# Shaping a minibinder against a murein L,D-transpeptidase domain

This site mixes hydrophobic methionine, phenylalanine and leucine side chains with charged and amide groups, so a binder had to cover greasy surface without leaving polar atoms unpartnered. The target was a murein L,D-transpeptidase catalytic domain family protein from an Elusimicrobiota bacterium. Structures and outcomes were computed, not measured, so the effect of every sequence change is a prediction.

Target sequence: MDGELEDEAAGDPAADRVHEPLDEAALETSRGGGLKAVSVQVSQVPQDLMRKAQDYFMANSGRISNKDFMGIIDFSQHSSRPRFYIVGLRDGSVKAIRVAHGKGSDPDHDGFATVFSNTPNSNASSLGFYLTGETYIGKHGKSMRLHGLSSTNSNALSRAIVIHEATYVQEANVKQGRSFGCPAVAASEIANVISSLKGGALIYGGLANSDF

Starting 94-residue minibinder: QKKRKISIEDIIRLLEELEKKASEEAAKLIRELIEALRKLKDDEDEGTSPEERKAMIKAIKELFEKLMREFYKEGDEEAMQEIFFIFIEFARNQ

The two are predicted to dock like this:
């Protein structure tokens, strides 16, 4: 039961194997940006999302035990992009990685999440602020529980929305697979995500350039 | 990542540096914040009640939030980042 709470990260392998690389002249257009992206981290976070996360952190700092890192997911971006930002609060560092969204958020699997829901069994991602909770090893490996702090994601814990690794997420510029609502990350990233964000960290799932 | 916290005196020094380059309106708020922090530091030596200390912390937090709003109105992104990271150091101190 504990490791089996609605951990819906095992996407349909057939549905999730559609890995369409974005047709960018990636080396050409990203040569100046792609190689330097490793060293230029701060500007990757959409300004409005960073602002909203900062405002929330300041207003709620007593509830946020981990003051070393926070997370920001920009669900407005295509799943192929590194849209999960891990922000170091001591040095302002930013690491951006890929993260899956729920099937209910992207029923056509075009890689853009456009539907969000707090409803049990919607298989959708939820927008809002989360507080990280217990870490554990479940059927999907190392996992971290999320508590919803917003009215839009208040069911996160009871829906078993957790961060975990998934084989249908890769650190590559390809359309990722979908979860049943969990923010799933690549196996190569799960250890860092948990070590950074465990212990009551703030995570904000938002939409850049919107009111949310 | 180092998990050290810095002292209230160090926080005041960071705010003094920010004050030097702030607008007059932001500088006024920064001076109020520094004064509130000095009072909190003196309280550490005198041992006021836990409830009184919580009220002082709340007032300091409200001044940080006012500063964030002021820098936002001014479009001063660098100052917004600086005041946020100073706030984090204060929050670790508490």
């Amino acid at each position: 039961m504990d490791g089996e709470l609605e951990d819906e990260a095992a996407g349909d392998p057939a549905a999730d194997r559609v890995h369409e690389p974005l047709d960018e002249a990636a080396l050409e257009t990203s040569r100046g940006g792609g190689l330097k992206a490793v060293s230029v981290q701060v500007s990757q976070v959409p300004q409005d999302l960073m602002r909203k996360a900062q405002d929330y952190f300041m207003a709620n700092s007593g509830r946020i035990s981990n003051k070393d890192f926070m997370g920001i997911i920009d669900f407005s971006q295509h799943s192929s992009r590194p849209r999960f930002y891990i922000v170091g609060l001591r040095d302002g560092s930013v690491k951006a990685i890929r993260v899956a969204h729920g099937k209910g958020s992207d029923p056509d699997h075009d890689g853009f999440a456009t539907v969000f829901s707090n409803t049990p069994n919607s298989n959708a991602s939820s927008l809002g602020f989360y507080l990280t909770g217990e870490t554990y090893i479940g059927k999907h490996g190392k996992s971290m529980r999320l508590h919803g702090l917003s009215s839009t994601n208040s069911n996160a814990l009871s829906r078993a929305i957790v961060i975990h690794e998934a084989t249908y997420v890769q650190e590559a510029n390809v359309k990722q697979g979908r979860s049943f609502g969990c923010p799933a990350v690549a196996a190569s990233e799960i250890a860092n995500v948990i070590s950074s964000l465990k212990g009551g960290a703030l995570i904000y799932g938002g939409l850049a350039n919107s009111d949310f | 990542q180092k998990k050290r916290k810095i002292s209230i005196e160090d926080i005041i020094r960071l705010l003094e540096e920010l004050e030097k380059k702030a607008s007059e309106e932001a500088a006024k708020l920064i001076r109020e914040l520094i004064e509130a922090l000095r009072k909190l530091k003196d309280d550490e030596d005198e041992g006021t009640s836990p409830e009184e200390r919580k009220a002082m912390i709340k007032a300091i937090k409200e001044l940080f939030e006012k500063l964030m709003r002021e820098f936002y109105k001014e479009g001063d992104e660098e100052a917004m980042q600086e005041i946020f990271f100073i706030f984090i150091e204060f929050a670790r101190n508490q």

Each trial made replacements in the binder and was compared with the current lead, initially the starting design.

## Helix 3 of the binder

In trial 1, Lys3→His/Phe64→Trp/Glu65→Tyr was predicted to be strongly unfavorable for binding. In the binder's N-terminal loop, His3 lost lysine's salt bridge to target Asp68. On helix 3, Trp64 found no steady contact, while Tyr65 left target Met58 to pack on Arg51 and hydrogen-bond with Asp55. The binder sat differently, and no single replacement could be blamed.

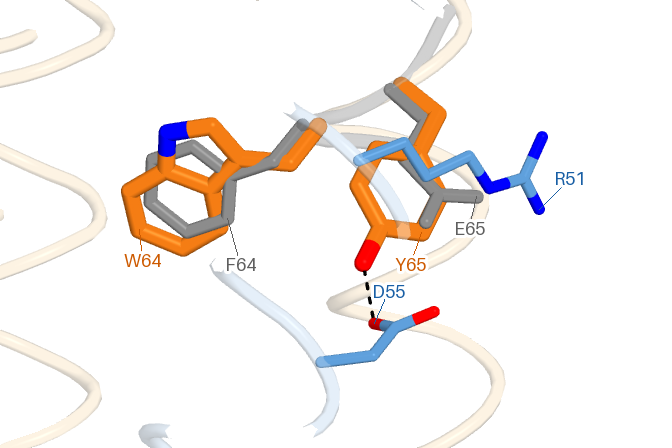
Glu65→Tyr and Phe64→Trp near target Arg51 and Asp55, with old side chains gray, new ones orange and target residues blue. Here and below, any dashes link polar atoms that lie close in one sampled model; the text follows the consensus of the predictions, so the two can differ.

As far as predicted binding went, trial 2, Phe64→Ile/Tyr72→Trp, was highly detrimental. Ile64 packed on target Met58, which phenylalanine had only grazed, and the larger Trp72 reached target Gln47 as well as Arg51. Despite these and other gains, binder Phe84 and Phe85 lost packing on target Met70 and Leu89, respectively, and Lys2 lost a backbone hydrogen bond. The gains may have come at the expense of fit elsewhere.

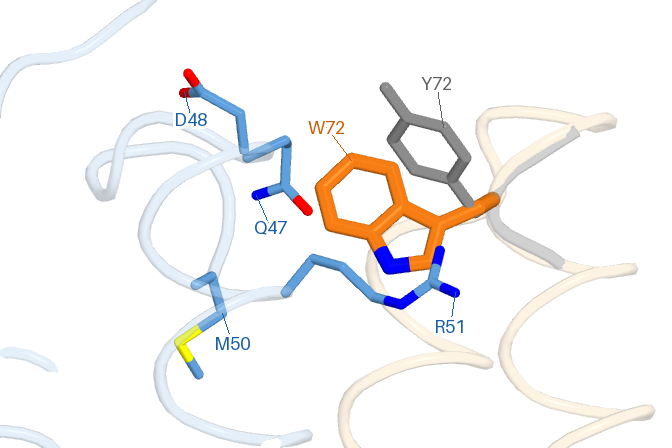
Tyr72→Trp among target Gln47, Asp48, Met50 and Arg51.

## Helix 4 and the N-terminal loop

Trial 3 introduced Arg4→His/Phe84→His, and the modelled hold on the target became much looser. No reliable binding arrangement emerged. Binder Arg4 had made a backbone hydrogen bond to target Arg90, and Phe84 on helix 4 had nestled among target Gln54, Phe57, Met58, Met70 and Leu89. A smaller, polar ring probably suited that largely hydrophobic patch poorly, although it was not tested alone.

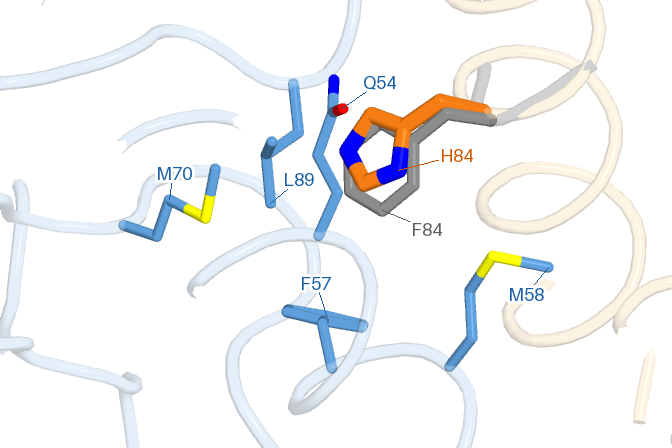
Phe84→His overlaid on the earlier pose, with target Gln54, Phe57, Met58, Met70 and Leu89.

In trial 4's Arg4→Thr/Gln81→Glu variant, the predicted hold was weaker. Thr4 lost the backbone hydrogen bond to target Arg90. On helix 4, Glu81 rested on target Val42 and gave up glutamine's hydrogen bond to Gln54, while binder Glu77 left target Gln47. Putting a carboxylate against valine may have added to the cost of the missing bonds.

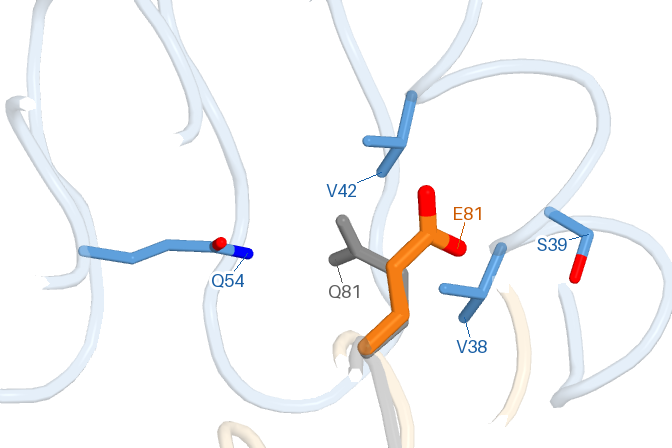
Gln81→Glu near target Val38, Ser39, Val42 and Gln54.

Trial 5, Gln1→Tyr/Lys2→Leu/Glu77→Asp, was computed to be unfavorable for binding. Neither new N-terminal residue held a steady contact, and the backbone hydrogen bond from binder position 2 to target Arg90 disappeared. On helix 4, the shorter Asp77 hydrogen-bonded to target Gln47 where glutamate had packed, apparently too little to compensate.

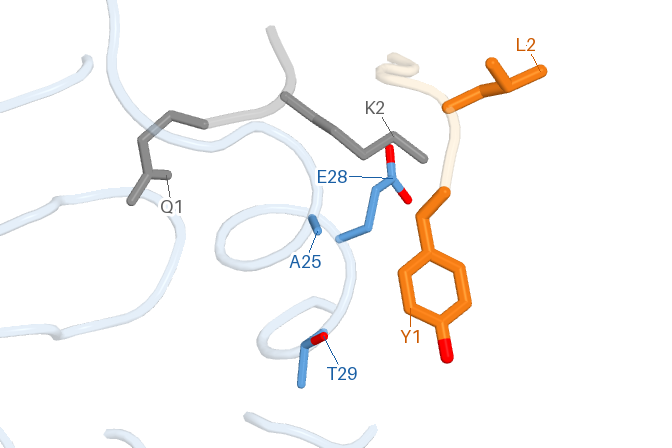
Gln1→Tyr and Lys2→Leu, shown with target Ala25, Glu28 and Thr29.

For expected binding, trial 6's Phe64→Ile/Glu77→Met/Arg92→Ala was severely detrimental. Ile64 still only brushed target Met58, while Met77 spread over target Val42, Ser43, Gln47 and Met50. At the end of helix 4, alanine lost everything arginine had provided: a salt bridge to target Asp68, a hydrogen bond to the Lys67 backbone, and packing on Lys67 and Arg90. The binder shifted and its N-terminal backbone bonds broke, plausibly because that anchor was gone.

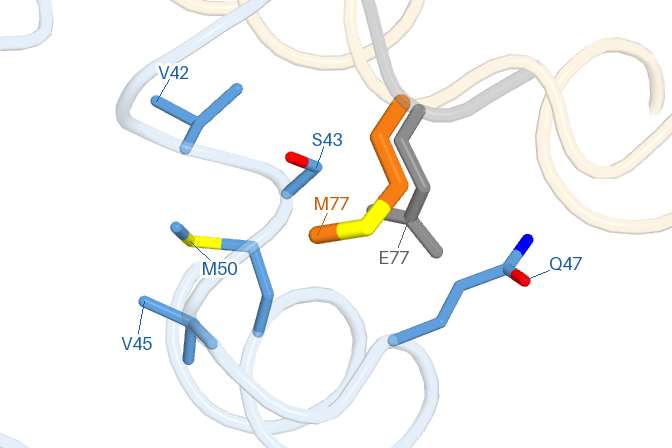
Glu77→Met beside target Val42, Ser43, Gln47 and Met50.

The change in trial 7 was Lys2→Glu/Phe84→Arg/Phe85→Met, and the predicted hold was far looser. The complex had no dependable structure. Beyond reversing a loop charge, this variant removed both neighboring rings on helix 4, including Phe85, which had lain on target Leu89 and Gly92. The cost of burying arginine in the hydrophobic patch was a likely contributor.

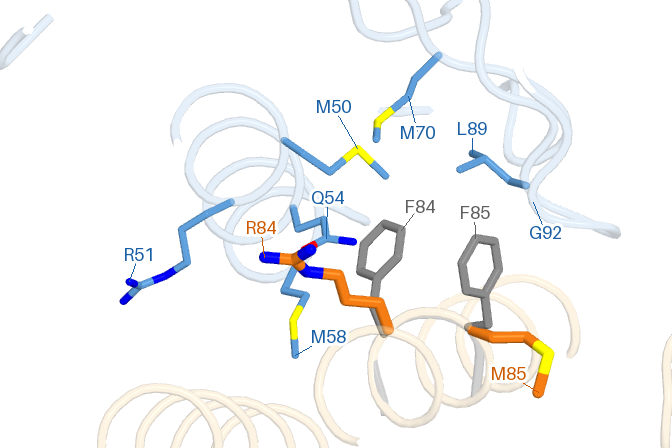
Phe84→Arg and Phe85→Met overlaid on the earlier pose, with target Gln54, Met58, Met70, Leu89 and Gly92.

With Lys61→Trp/Phe64→Trp/Phe85→His in trial 8, the modelled hold was much weaker. Again the binder found no convincing placement. On helix 3, tryptophan replaced a lysine that had hydrogen-bonded to the target's Ala59 backbone, and histidine brought polarity to the contact with target Leu89. Every variant altering binder Phe64 had fared badly despite its marginal target contact, so it may have supported the binder's fold, though it never changed alone.

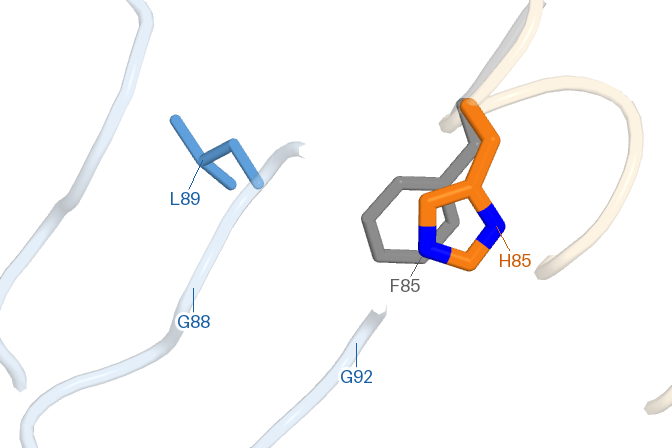
Phe85→His overlaid on the earlier pose, near target Gly88, Leu89 and Gly92.

## Around target Gln54 and Arg90

In trial 9, Tyr72→Val/Gln81→Asn was predicted to be favorable for binding. The compact Val72 kept helix 3 packed on target Arg51. Asn81 retained the hydrogen bond to target Gln54, added one to Ser39, and packed on Ser39 and Val42. The binder shifted, bringing its Ile6 onto target Leu27 and releasing Lys2's backbone bond. Smaller side chains may have allowed a closer seating, and both were carried into the current lead.

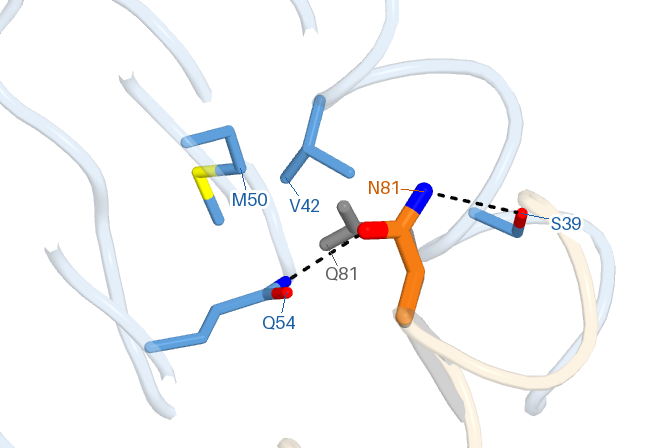
Gln81→Asn among target Ser39, Val42, Met50 and Gln54.

In terms of computed binding, trial 10, Glu78→Leu/Arg92→Lys, was detrimental. Position 78 on helix 4 remained at the fringe of the interface. Lys92 kept the salt bridge to target Asp68 but lost hydrogen bonds to the Lys67 and Leu89 backbones and packing on Arg90. The binder moved, losing its new contact with target Leu27 and its bond to Ser39. Charge alone seemed a poor substitute for arginine's branched hydrogen-bonding group.

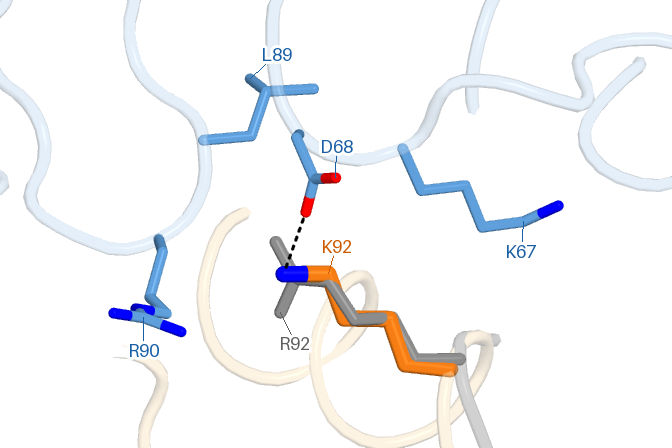
Arg92→Lys with target Lys67, Asp68, Leu89 and Arg90.

Trial 11 brought in Arg13→Leu/Met68→Phe/Met80→Arg, and the predicted hold became tighter. Position 13 on helix 1 had no steady target contact before or after. On helix 3, Phe68 extended methionine's packing on target Gln54 and Met58 to Asp55. On helix 4, Arg80 still lay against target Arg51 and also hydrogen-bonded to Gln47 and Gln54, whose amide oxygens suit such a donor.

As the binder resettled, its Leu14 met target Thr29, its Ile6 left target Leu27, and its Asn81 switched a hydrogen bond from target Ser39 to Gln47. The individual contributions could not be separated, and all three replacements joined the current lead.

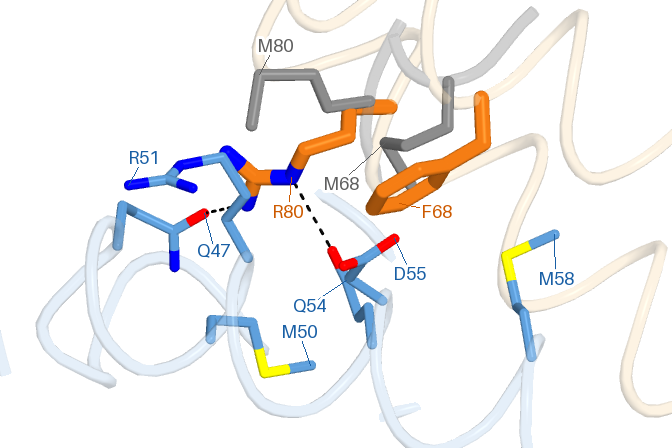
Met68→Phe and Met80→Arg along target Gln47, Arg51, Gln54, Asp55 and Met58.

## Along the flanks of the interface

In trial 12's Arg4→Asp/Glu16→Lys/Ala91→Val variant, the expected hold was essentially unchanged. Asp4 preserved the bond to target Arg90, which ran through the backbone and so did not require arginine. Position 16 on helix 1 stayed clear of the target, and Val91 on helix 4 packed on target Lys67 as alanine had. Small gains and losses elsewhere seemed to cancel, and the current lead stood.

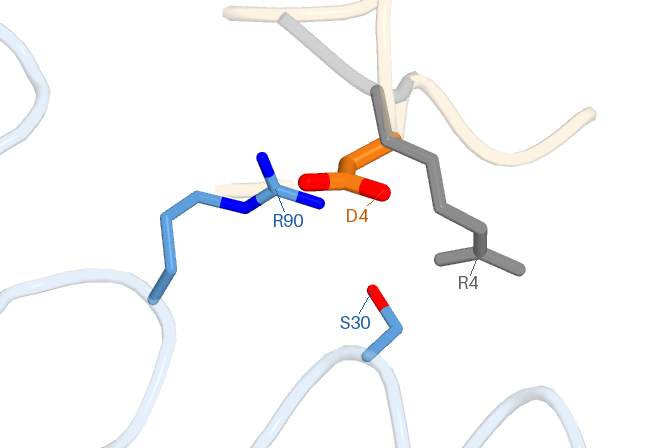
Arg4→Asp near target Ser30 and Arg90.

Trial 13, Glu82→Ile/Ile88→Val, was modelled as neutral for binding. Both helix 4 positions kept their partners, with Ile82 on target Leu35 and Val88 on target Phe57 and Leu89. A more hydrophobic contact with Leu35 brought no evident net benefit, and the pair was not retained.

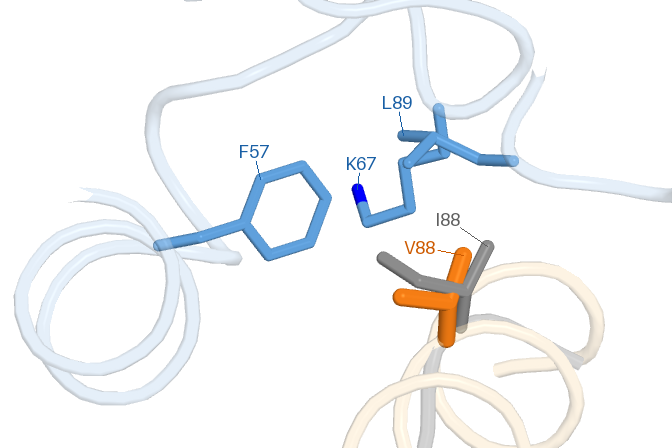
Ile88→Val beside target Phe57, Lys67 and Leu89.

As far as predicted binding went, Glu16→Lys/Lys58→Glu/Glu89→Gln in trial 14 was neutral. The charge reversals, on helices 1 and 3, fell outside the interface. Gln89 on helix 4 only skimmed the target, as glutamate had. Binder Arg92 lost its hydrogen bond to the target's Lys67 backbone without obvious penalty, and the current lead stayed.

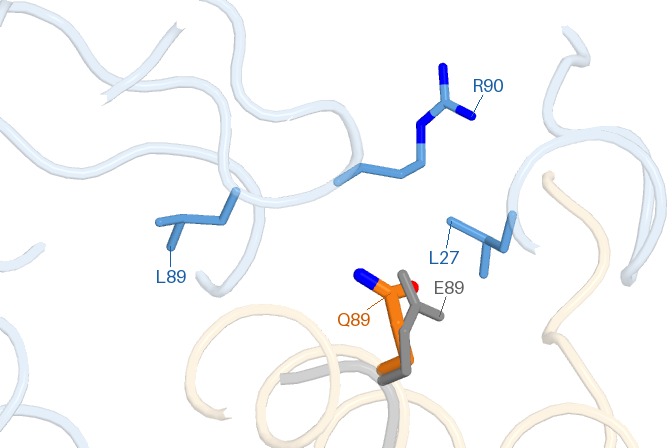
Glu89→Gln near target Leu27, Leu89 and Arg90.

Trial 15 combined Arg4→Asp/Ile88→Val, and the computed hold was neither tighter nor looser. Asp4 now added a salt bridge and packing to its backbone bond with target Arg90, while Val88 still covered target Phe57 and Leu89. Binder Lys3 and Leu14 lost packing, perhaps offsetting the charge pair. Neither replacement was kept.

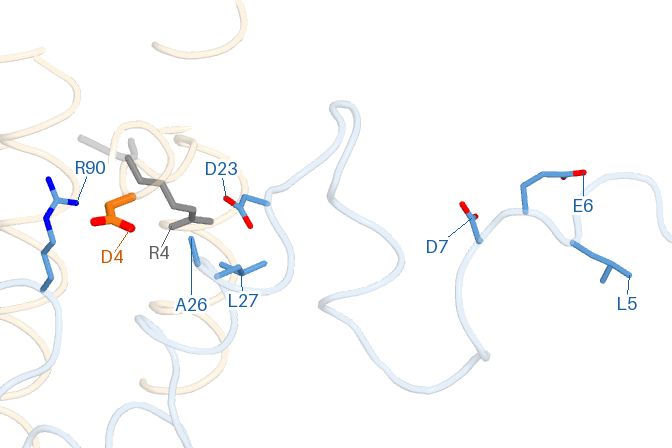
Arg4→Asp, shown with target Asp23, Ala26, Leu27 and Arg90.

With Arg31→Lys/Glu65→His in trial 16, the predicted hold was about the same. Position 31 on helix 2 made no steady target contact either way. His65 on helix 3 kept the packing on target Met58, reached Ala59 and hydrogen-bonded to Asp55. The contacts did not explain why this brought no gain, and the current lead remained.

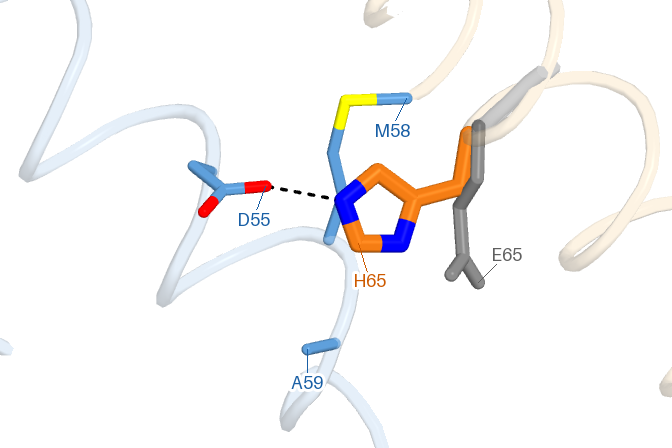
Glu65→His beside target Asp55, Met58 and Ala59.

## The whole interface

The best design came from trial 11 and carried Arg13→Leu/Met68→Phe/Tyr72→Val/Met80→Arg/Gln81→Asn. Its interface was confidently modelled, and it was predicted to bind better than the start.

Final sequence: QKKRKISIEDIILLLEELEKKASEEAAKLIRELIEALRKLKDDEDEGTSPEERKAMIKAIKELFEKLFREFVKEGDEEARNEIFFIFIEFARNQ

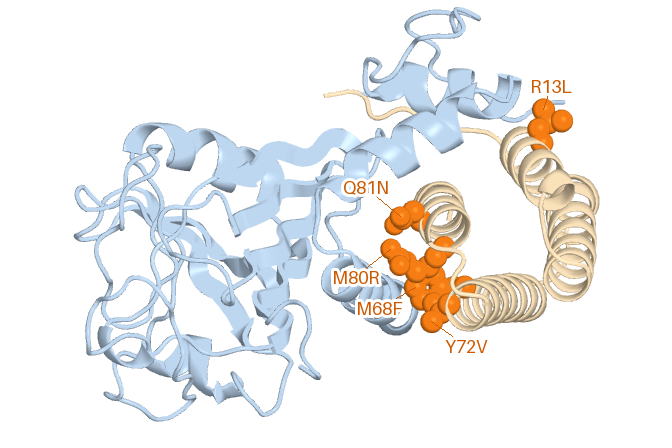
The final complex, with the target pale blue, the binder pale orange and side chains that differ from the start as orange spheres.

The predictions favored a hydrophobic center on helix 4: binder Phe84 against target Phe57, Met58, Met70 and Leu89, Phe85 over target Leu89 and Gly92, and Phe87 on target Met58, with isoleucine or valine at binder position 88. Polar anchors flanked it. On one side, binder Arg80 and Asn81 hydrogen-bonded to target Gln47 and Gln54, beside an aromatic Phe68 and a compact Val72. On the other, binder Arg92 and Lys3 paired with target Asp68, while position 4, as arginine or aspartate, kept a backbone bond to target Arg90.

The predictions argued against polar or charged residues at binder positions 84 and 85, against replacing Arg92 or Phe64, and against a carboxylate at 81, although each was tested only alongside other changes. Extra contacts at the margins were not enough on their own, and the favored designs added them while keeping the hydrophobic center and its anchors in place.